# Tuning a nanobody against an ArnR1-like winged helix domain

The target was an ArnR1-like winged helix-turn-helix domain-containing protein from Thermoproteota, and the sequence used may be just one domain of it.

Target sequence: MTRRKYRSQAGIILDILEALEREGPLPATRLMYHANLPYNRLKETLARMLEEGLVEETGEKRYAITQRGREALRVLRESRRILESLGYRL

The binder was a nanobody (VHH), a single antibody domain with three recognition loops, CDR1 to CDR3.

Starting nanobody: QVQLVESGGGLVQAGGSLRLSCAASGFTSKPLSMAWYRQAPGKEREWVAAIIFFIDETKYADSVKGRFTISRDNAKNTVYLQMNSLKPEDTAVYYCYVNSALPYWGQGTQVTVSA

The two are predicted to dock like this:
Amino acid sequence: MTRRKYRSQAGIILDILEALEREGPLPATRLMYHANLPYNRLKETLARMLEEGLVEETGEKRYAITQRGREALRVLRESRRILESLGYRL
Amino acid sequence: QVQLVESGGGLVQAGGSLRLSCAASGFTSKPLSMAWYRQAPGKEREWVAAIIFFIDETKYADSVKGRFTISRDNAKNTVYLQMNSLKPEDTAVYYCYVNSALPYWGQGTQVTVSA
Repeated sequence: MTRRKYRSQAGIILDILEALEREGPLPATRLMYHANLPYNRLKETLARMLEEGLVEETGEKRYAITQRGREALRVLRESRRILESLGYRL
Repeated sequence: QVQLVESGGGLVQAGGSLRLSCAASGFTSKPLSMAWYRQAPGKEREWVAAIIFFIDETKYADSVKGRFTISRDNAKNTVYLQMNSLKPEDTAVYYCYVNSALPYWGQGTQVTVSA
């Protein structure tokens, strides 16, 4: 039985991108709940995702997934699938 | 057009080291990840190691953890696999796998580890 260890950066980014794909643009406060992170940690992660072009800021301090973000989501889902087939979590 | 050029394979004694390279070119957008897979005769292709570029995070299969190191050179768009403490069971064709807008496979490079 695999127990979740949710401290990988890849897993955090996957959770954020899935929330944005599912729900559309969200403020950082909503993303805190989806990623299960304190605000400062979430803001650091969002800053990296902005720098990498995975998300973009929209009006009213919301974040939206970009096309490159959807490509990253596909890559992260593939990595999760492979690891889960081996009994691990991303 | 996309090209993946693998190199660095060869014959080595157990306990020895090799360094594999995978040079990627011809991509219109930056690759998102690169990985190494291997396939021994009569076995299924298995995942070995990966690097996710947009977060610089690396992952390893348990069978190689502590012995193999994946790294990259951003200036050359090249990924390396440093293989130390090689064992006969590491004998396989090693394949580079690059994920961008689309996935691509390299041609493979043979690694043979003799007792």

The site spanned several target helices and nearby loops, mixing hydrophobic residues such as I13, V75 and L76 with charged ones such as R48, R68 and E78. Residues are numbered sequentially along each chain, not by an antibody scheme, and every edit was to the binder. No affinities were measured: all structures and outcomes here are computed predictions.

## 1. N99S

Against the starting design, the N99S variant lost on predicted affinity. In CDR3, N99 had hydrogen-bonded to the target's R74 and E78 and rested against its V75. The shorter serine only grazed V75, and probably lacked the reach to serve those polar partners. The edit was dropped.

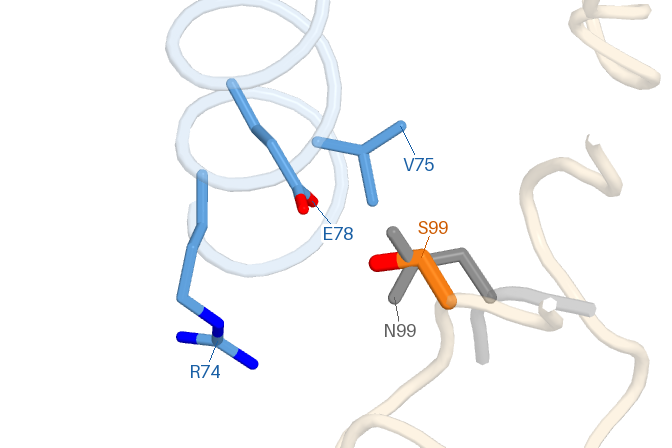
N99S beside target R74, V75 and E78, with the old side chain gray, the new one orange and target residues blue. These views use one predicted model apiece and draw its polar contacts as dashes; the text follows the consensus of the predictions, so the two can differ.

## 2. S29F/K30R/I52F/N99R

The takeaway for S29F/K30R/I52F/N99R was that predicted binding improved. In CDR2, I52 had only skimmed the target's A10 and L76, whereas F52 lay against its V75, L76, S79 and L90. In CDR3, R99 traded asparagine's hydrogen bonds for a salt bridge with target E78, despite nearing the like-charged R74. In CDR1, R30 kept a backbone hydrogen bond to target R68, which F29 merely brushed.

Fuller hydrophobic packing and the new charge pair were plausible causes, but no single edit could be credited. All four were carried forward in the new best design so far.

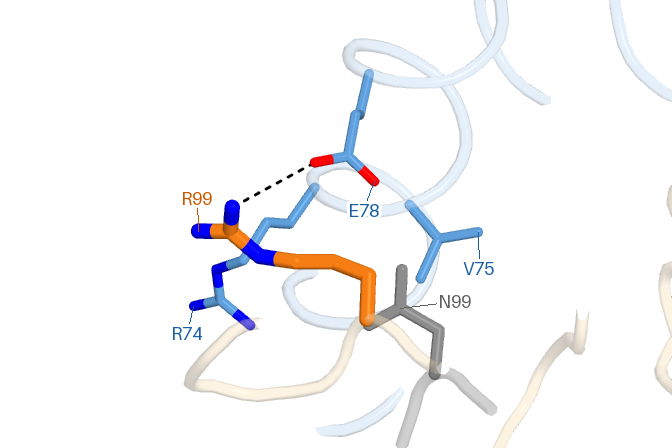
N99R with target residues R74, V75 and E78.

## 3. F29L/S33Y/F52M/K59R

The model suggested that F29L/S33Y/F52M/K59R severely hindered recognition of the target. In CDR1, L29 met target E71, while Y33 hydrogen-bonded to target S79 and reached L83. In CDR2, M52 kept target L76 but exchanged V75, S79 and L90 for A10, L83 and Y88. R59 also left target L90, settling against L86, G87 and Y88.

Binder L32 meanwhile lost its hold on target R68 and E71. The new contacts may have come at the price of a poorer overall fit, and the set was discarded.

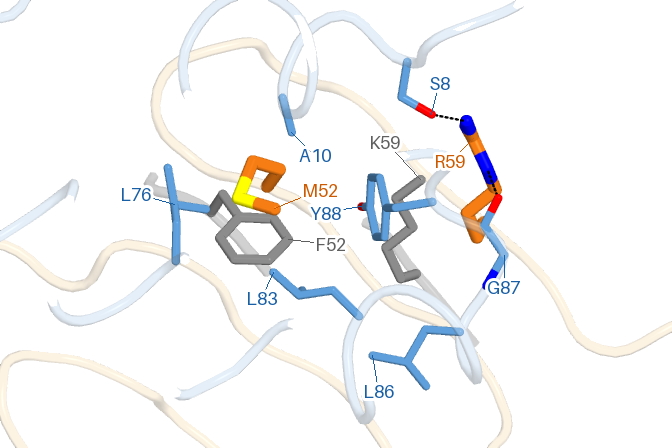
F52M and K59R with target S8, A10, L76, L83, L86, G87 and Y88.

## 4. E57Y

The E57Y variant was predicted to keep roughly the affinity of the best design so far. In CDR2, E57 had hydrogen-bonded to target S8 and the backbone of A10. Tyrosine instead leaned on S8, A10 and L90 and bonded to the L90 backbone, which binder K59 released. One set of interactions apparently paid for the other, and E57 stayed.

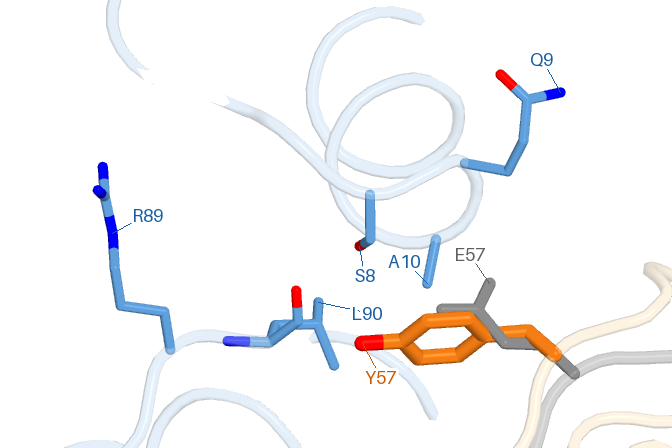
E57Y with target S8, Q9, A10, R89 and L90.

## 5. S33N/I55L/S100R/A101V

Against the best design so far, S33N/I55L/S100R/A101V lost on computed affinity. N33 made firmer contact with target V75, and L55 in CDR2 met the same target residues as isoleucine: Q9, A10 and I13. In CDR3, V101 remained peripheral, while R100 formed a salt bridge with target E71 but approached the positive R68.

Charge repulsion, or a polar amide pressed against valine, might have offset the gains, though the contacts singled out no cause. None of these edits was kept.

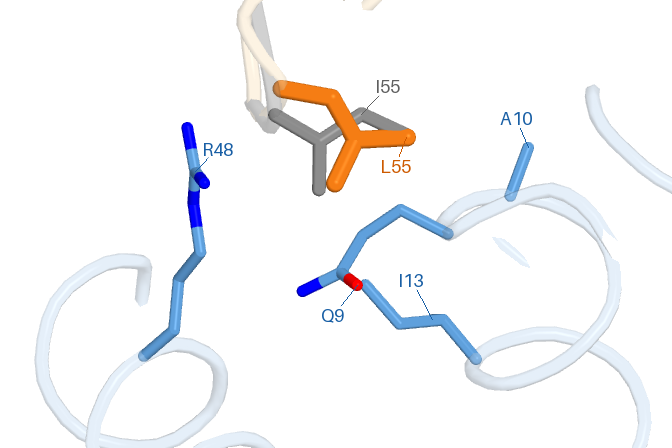
I55L with target Q9, A10, I13 and R48.

## 6. F54L

For F54L, the takeaway was that predicted binding deteriorated sharply. Binder F54, in CDR2, had nestled among the target's I13, E52, L54, A72 and L76. With leucine, the nanobody could not be placed reliably on the target, so no new contacts could be read. Leucine is hydrophobic too, which suggested that the ring's size and flat shape mattered. F54 was retained.

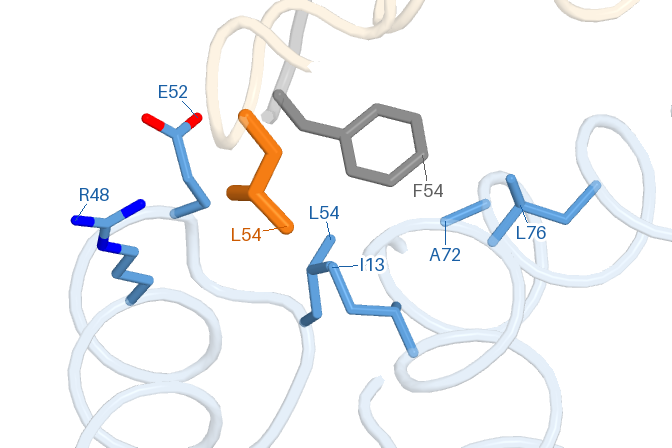
F54L with target I13, R48, E52, L54, A72 and L76.

## 7. Y97S

The model suggested that Y97S greatly weakened recognition of the target. At the base of CDR3, Y97 had both touched and hydrogen-bonded to target E78, while serine made no lasting contact. Farther away, binder R30 and L32 lost contacts with target R68, and F52 slipped off V75. This spread hinted that tyrosine also helped position the binding loops. The edit was rejected.

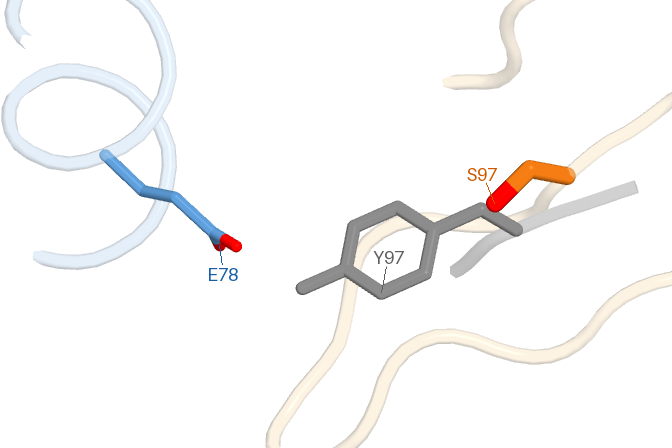
Y97S with target E78.

## 8. Y97H

The Y97H variant was expected to lose much of its affinity for the target. Histidine kept a ring and the ability to hydrogen-bond, yet it too failed to engage target E78. Binder F52 again lost target V75, and framework W47 lost target L86. A smaller, more polar ring seemed unable to stand in for tyrosine, so Y97 remained.

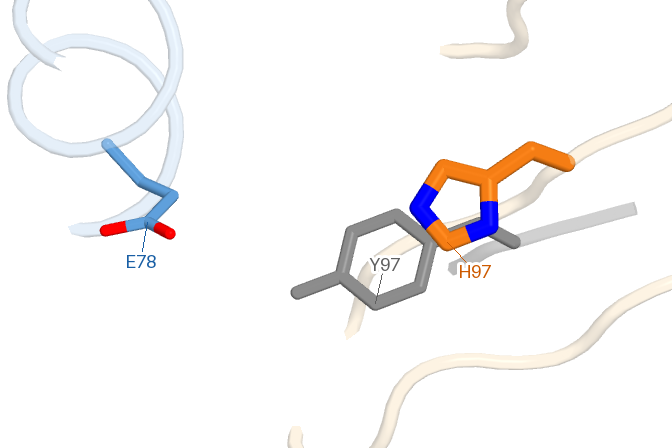
Y97H with target E78.

## 9. S33L

Against the best design so far, the S33L variant won on predicted affinity. Serine had scarcely reached target V75, but leucine packed against it, as did the neighboring binder L32. Binder R30 also gained a salt bridge with target E52. A nonpolar side chain probably suited this valine better than a polar one.

Binder F52 gave up V75, and Y97 lost its E78 contacts, suggesting that those contacts alone did not account for tyrosine's value. S33L was carried forward.

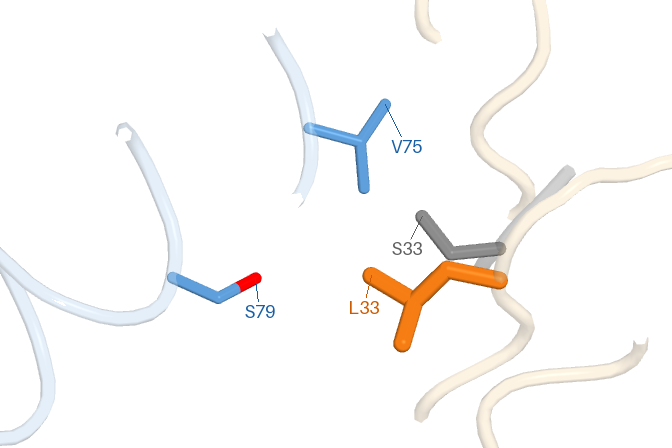
S33L with target V75 and S79.

## 10. P31E/F52M

The takeaway for P31E/F52M was a steep fall in modelled binding. In CDR1, P31 had lightly touched target R68, and glutamate found no stable partner there despite its complementary charge. M52 held target A10 but lost L76, S79 and L90, while binder F54 also lost L76.

Flexible methionine may have filled this surface less well than phenylalanine, and removing proline may have loosened CDR1. The two effects could not be separated, and neither edit was kept.

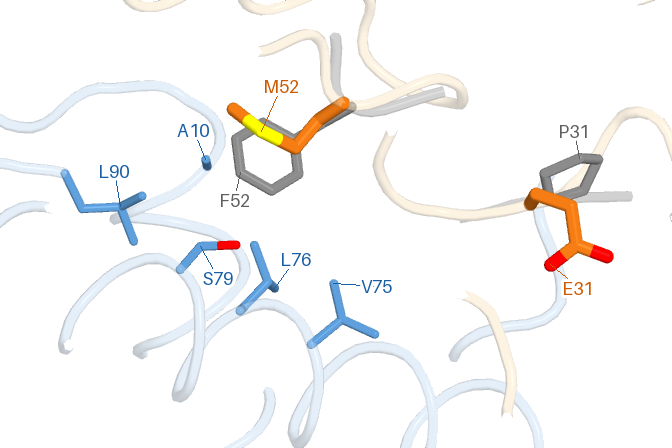
F52M and P31E with target A10, V75, L76, S79 and L90.

## 11. R30Y/F54V/R99M/A101H

The model suggested that R30Y/F54V/R99M/A101H badly impaired recognition of the target. No trustworthy binding arrangement emerged, so only the former contacts offered clues. The edits removed the arginines paired with target E52 and E78, shrank the binder's F54 ring to a valine and enlarged the peripheral A101. The earlier F54L result made F54V a likely contributor, without clearing the others. All were discarded.

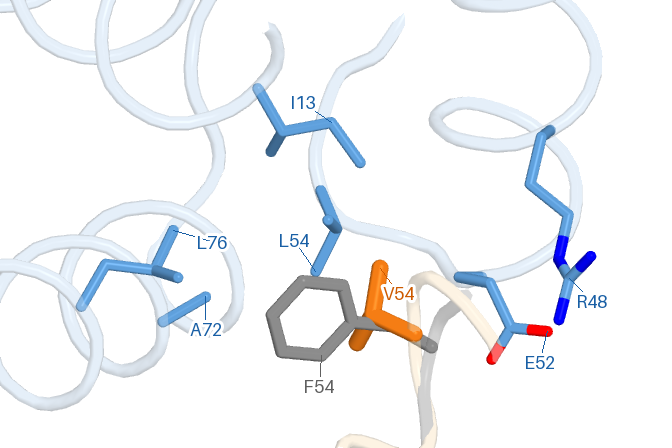
F54V, laid onto the earlier design's pose, with target I13, R48, E52, L54, A72 and L76.

## 12. A101P

The A101P variant was predicted to match the best design so far in affinity, more or less. Alanine had only grazed target E71, whereas proline sat against it. This edge of CDR3 seemed to tolerate a rigid residue but gain little from nonpolar contact with a glutamate. A101 stayed.

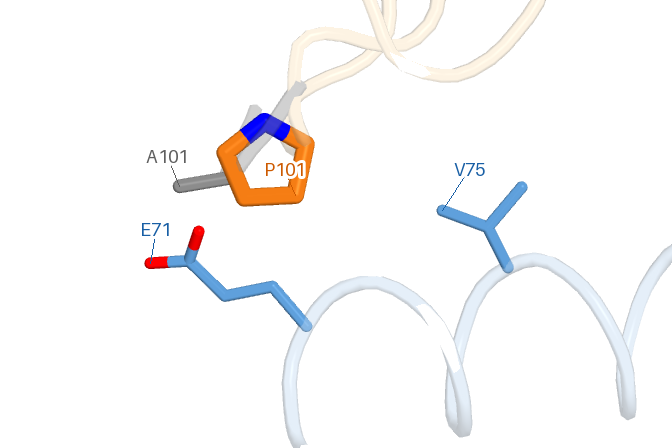
A101P with target E71 and V75.

## 13. F54W

Against the best design so far, the F54W variant lost heavily on predicted affinity. Tryptophan still met the target's I13, E52, L54 and L76, but the contact with A72 and the backbone hydrogen bond to R48 disappeared. The larger ring probably could not seat as well. With smaller residues also faring poorly, the pocket appeared closely matched to phenylalanine, which was kept.

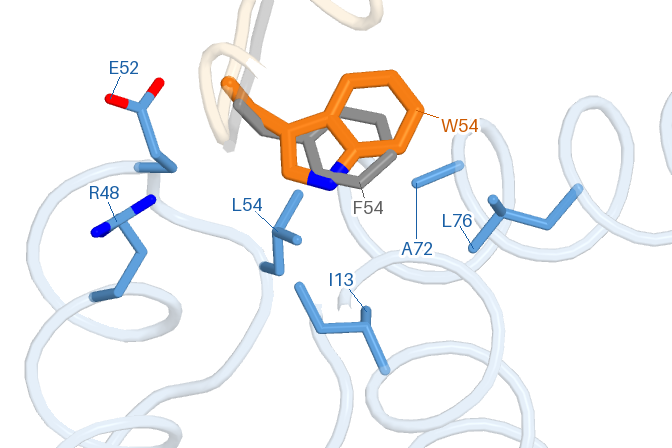
F54W with target I13, R48, E52, L54, A72 and L76.

## 14. L32V/Y97E

For L32V/Y97E, the takeaway was that computed binding deteriorated greatly. Binder L32 had spanned target R68, E71, A72 and V75, but the shorter valine reached only A72 and V75. Y97 had by now been only just touching target E78, and E97 made no persistent contact.

Reduced packing could have hurt, as could replacing a supporting ring with an acid near another acid. The pair was dropped with the blame unresolved.

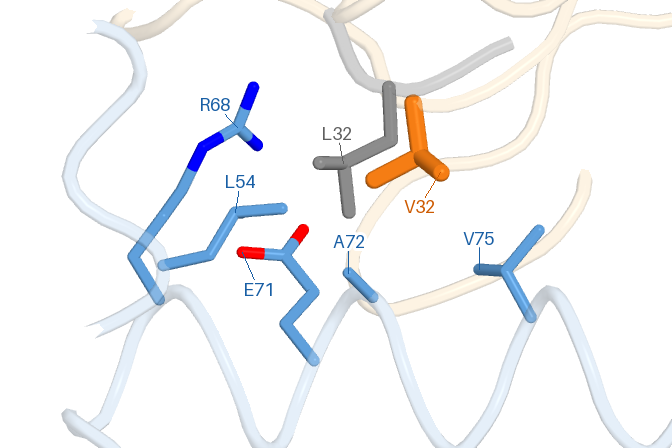
L32V with target L54, R68, E71, A72 and V75.

## 15. L32M/L33R

The model suggested that L32M/L33R strongly hindered recognition of the target. M32 preserved leucine's contacts, and R33 still met target V75 while adding a hydrogen bond to S79. Binder Y97 and R99 gained contacts with target E78, although R30 lost its backbone bond to R68.

These contacts did little to explain so large a loss. Burying a charge beside V75 was one possible cost. Both leucines were retained.

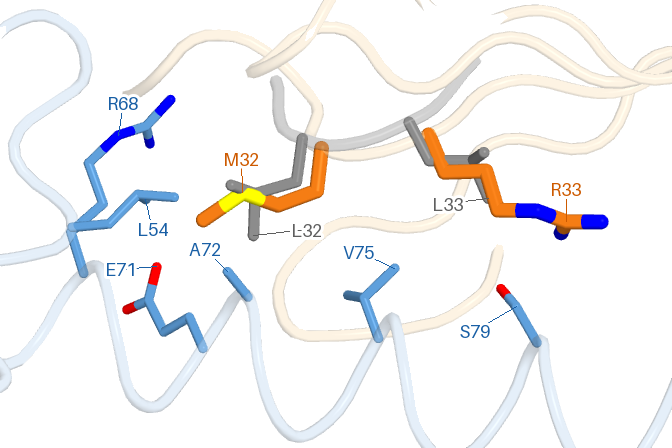
L32M and L33R with target L54, R68, E71, A72, V75 and S79.

## 16. T28S/F53V

The T28S/F53V variant was predicted to gain affinity for the target. Position 28 in CDR1 made no regular contact before or after. In CDR2, F53 had just brushed target R48, and valine lost even that. Binder E57 swapped its hydrogen bond to target S8 for packing.

The contacts did not explain the gain, which might have reflected a subtle change in loop shape. Both edits were carried forward.

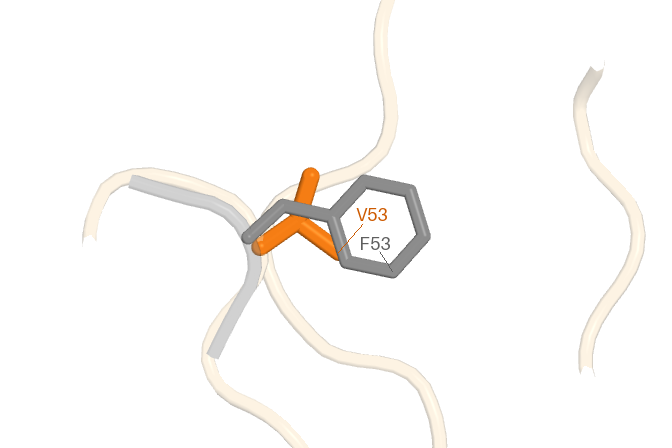
F53V, with no target residue close enough to be drawn.

## The resulting design

That variant was the best overall, carrying T28S/S29F/K30R/S33L/I52F/F53V/N99R. Its predicted binding was far better than that of the starting nanobody, and its interface was modelled with confidence.

Final nanobody: QVQLVESGGGLVQAGGSLRLSCAASGFSFRPLLMAWYRQAPGKEREWVAAIFVFIDETKYADSVKGRFTISRDNAKNTVYLQMNSLKPEDTAVYYCYVRSALPYWGQGTQVTVSA

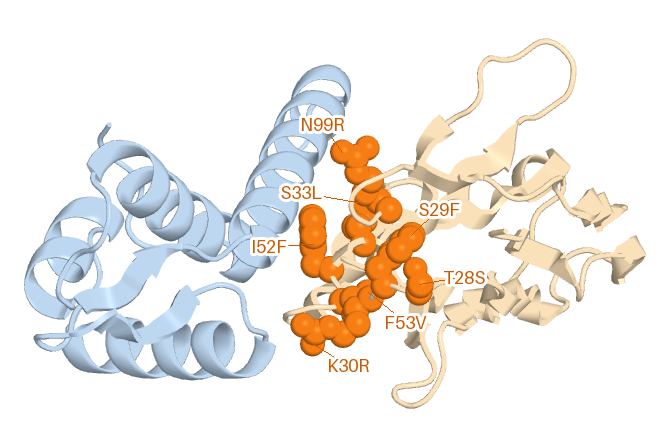
The whole final complex, with the target pale blue, the binder pale orange and side chains that differ from the start as orange spheres.

## What this target wants from a binder

The predictions favored a closely fitted hydrophobic center. Binder position 54 needed phenylalanine among target I13, A72 and L76, with both leucine and tryptophan faring much worse. Leucine at binder position 33 suited target V75. Binder L32, lying across target R68 to V75, and F52, against target L76 and L90, also looked worth keeping, though they were changed only alongside other edits.

Around that center, the predictions favored a long side chain at binder position 99 able to reach target E78, such as arginine. They also favored tyrosine at position 97, even when it had little direct contact. Binder D56 paired with target R48, and framework W47 covered target L83, L86 and Y88, but neither was tested. Binder positions 57 and 101 each tolerated a substitution without clear gain.

The models argued against resizing F54, replacing Y97 or shortening position 99 to serine, and more tentatively against methionine at 52 or polar and charged residues at 33. An added hydrogen bond or salt bridge was no guarantee of better predicted binding, and preserving the central fit appeared to matter more.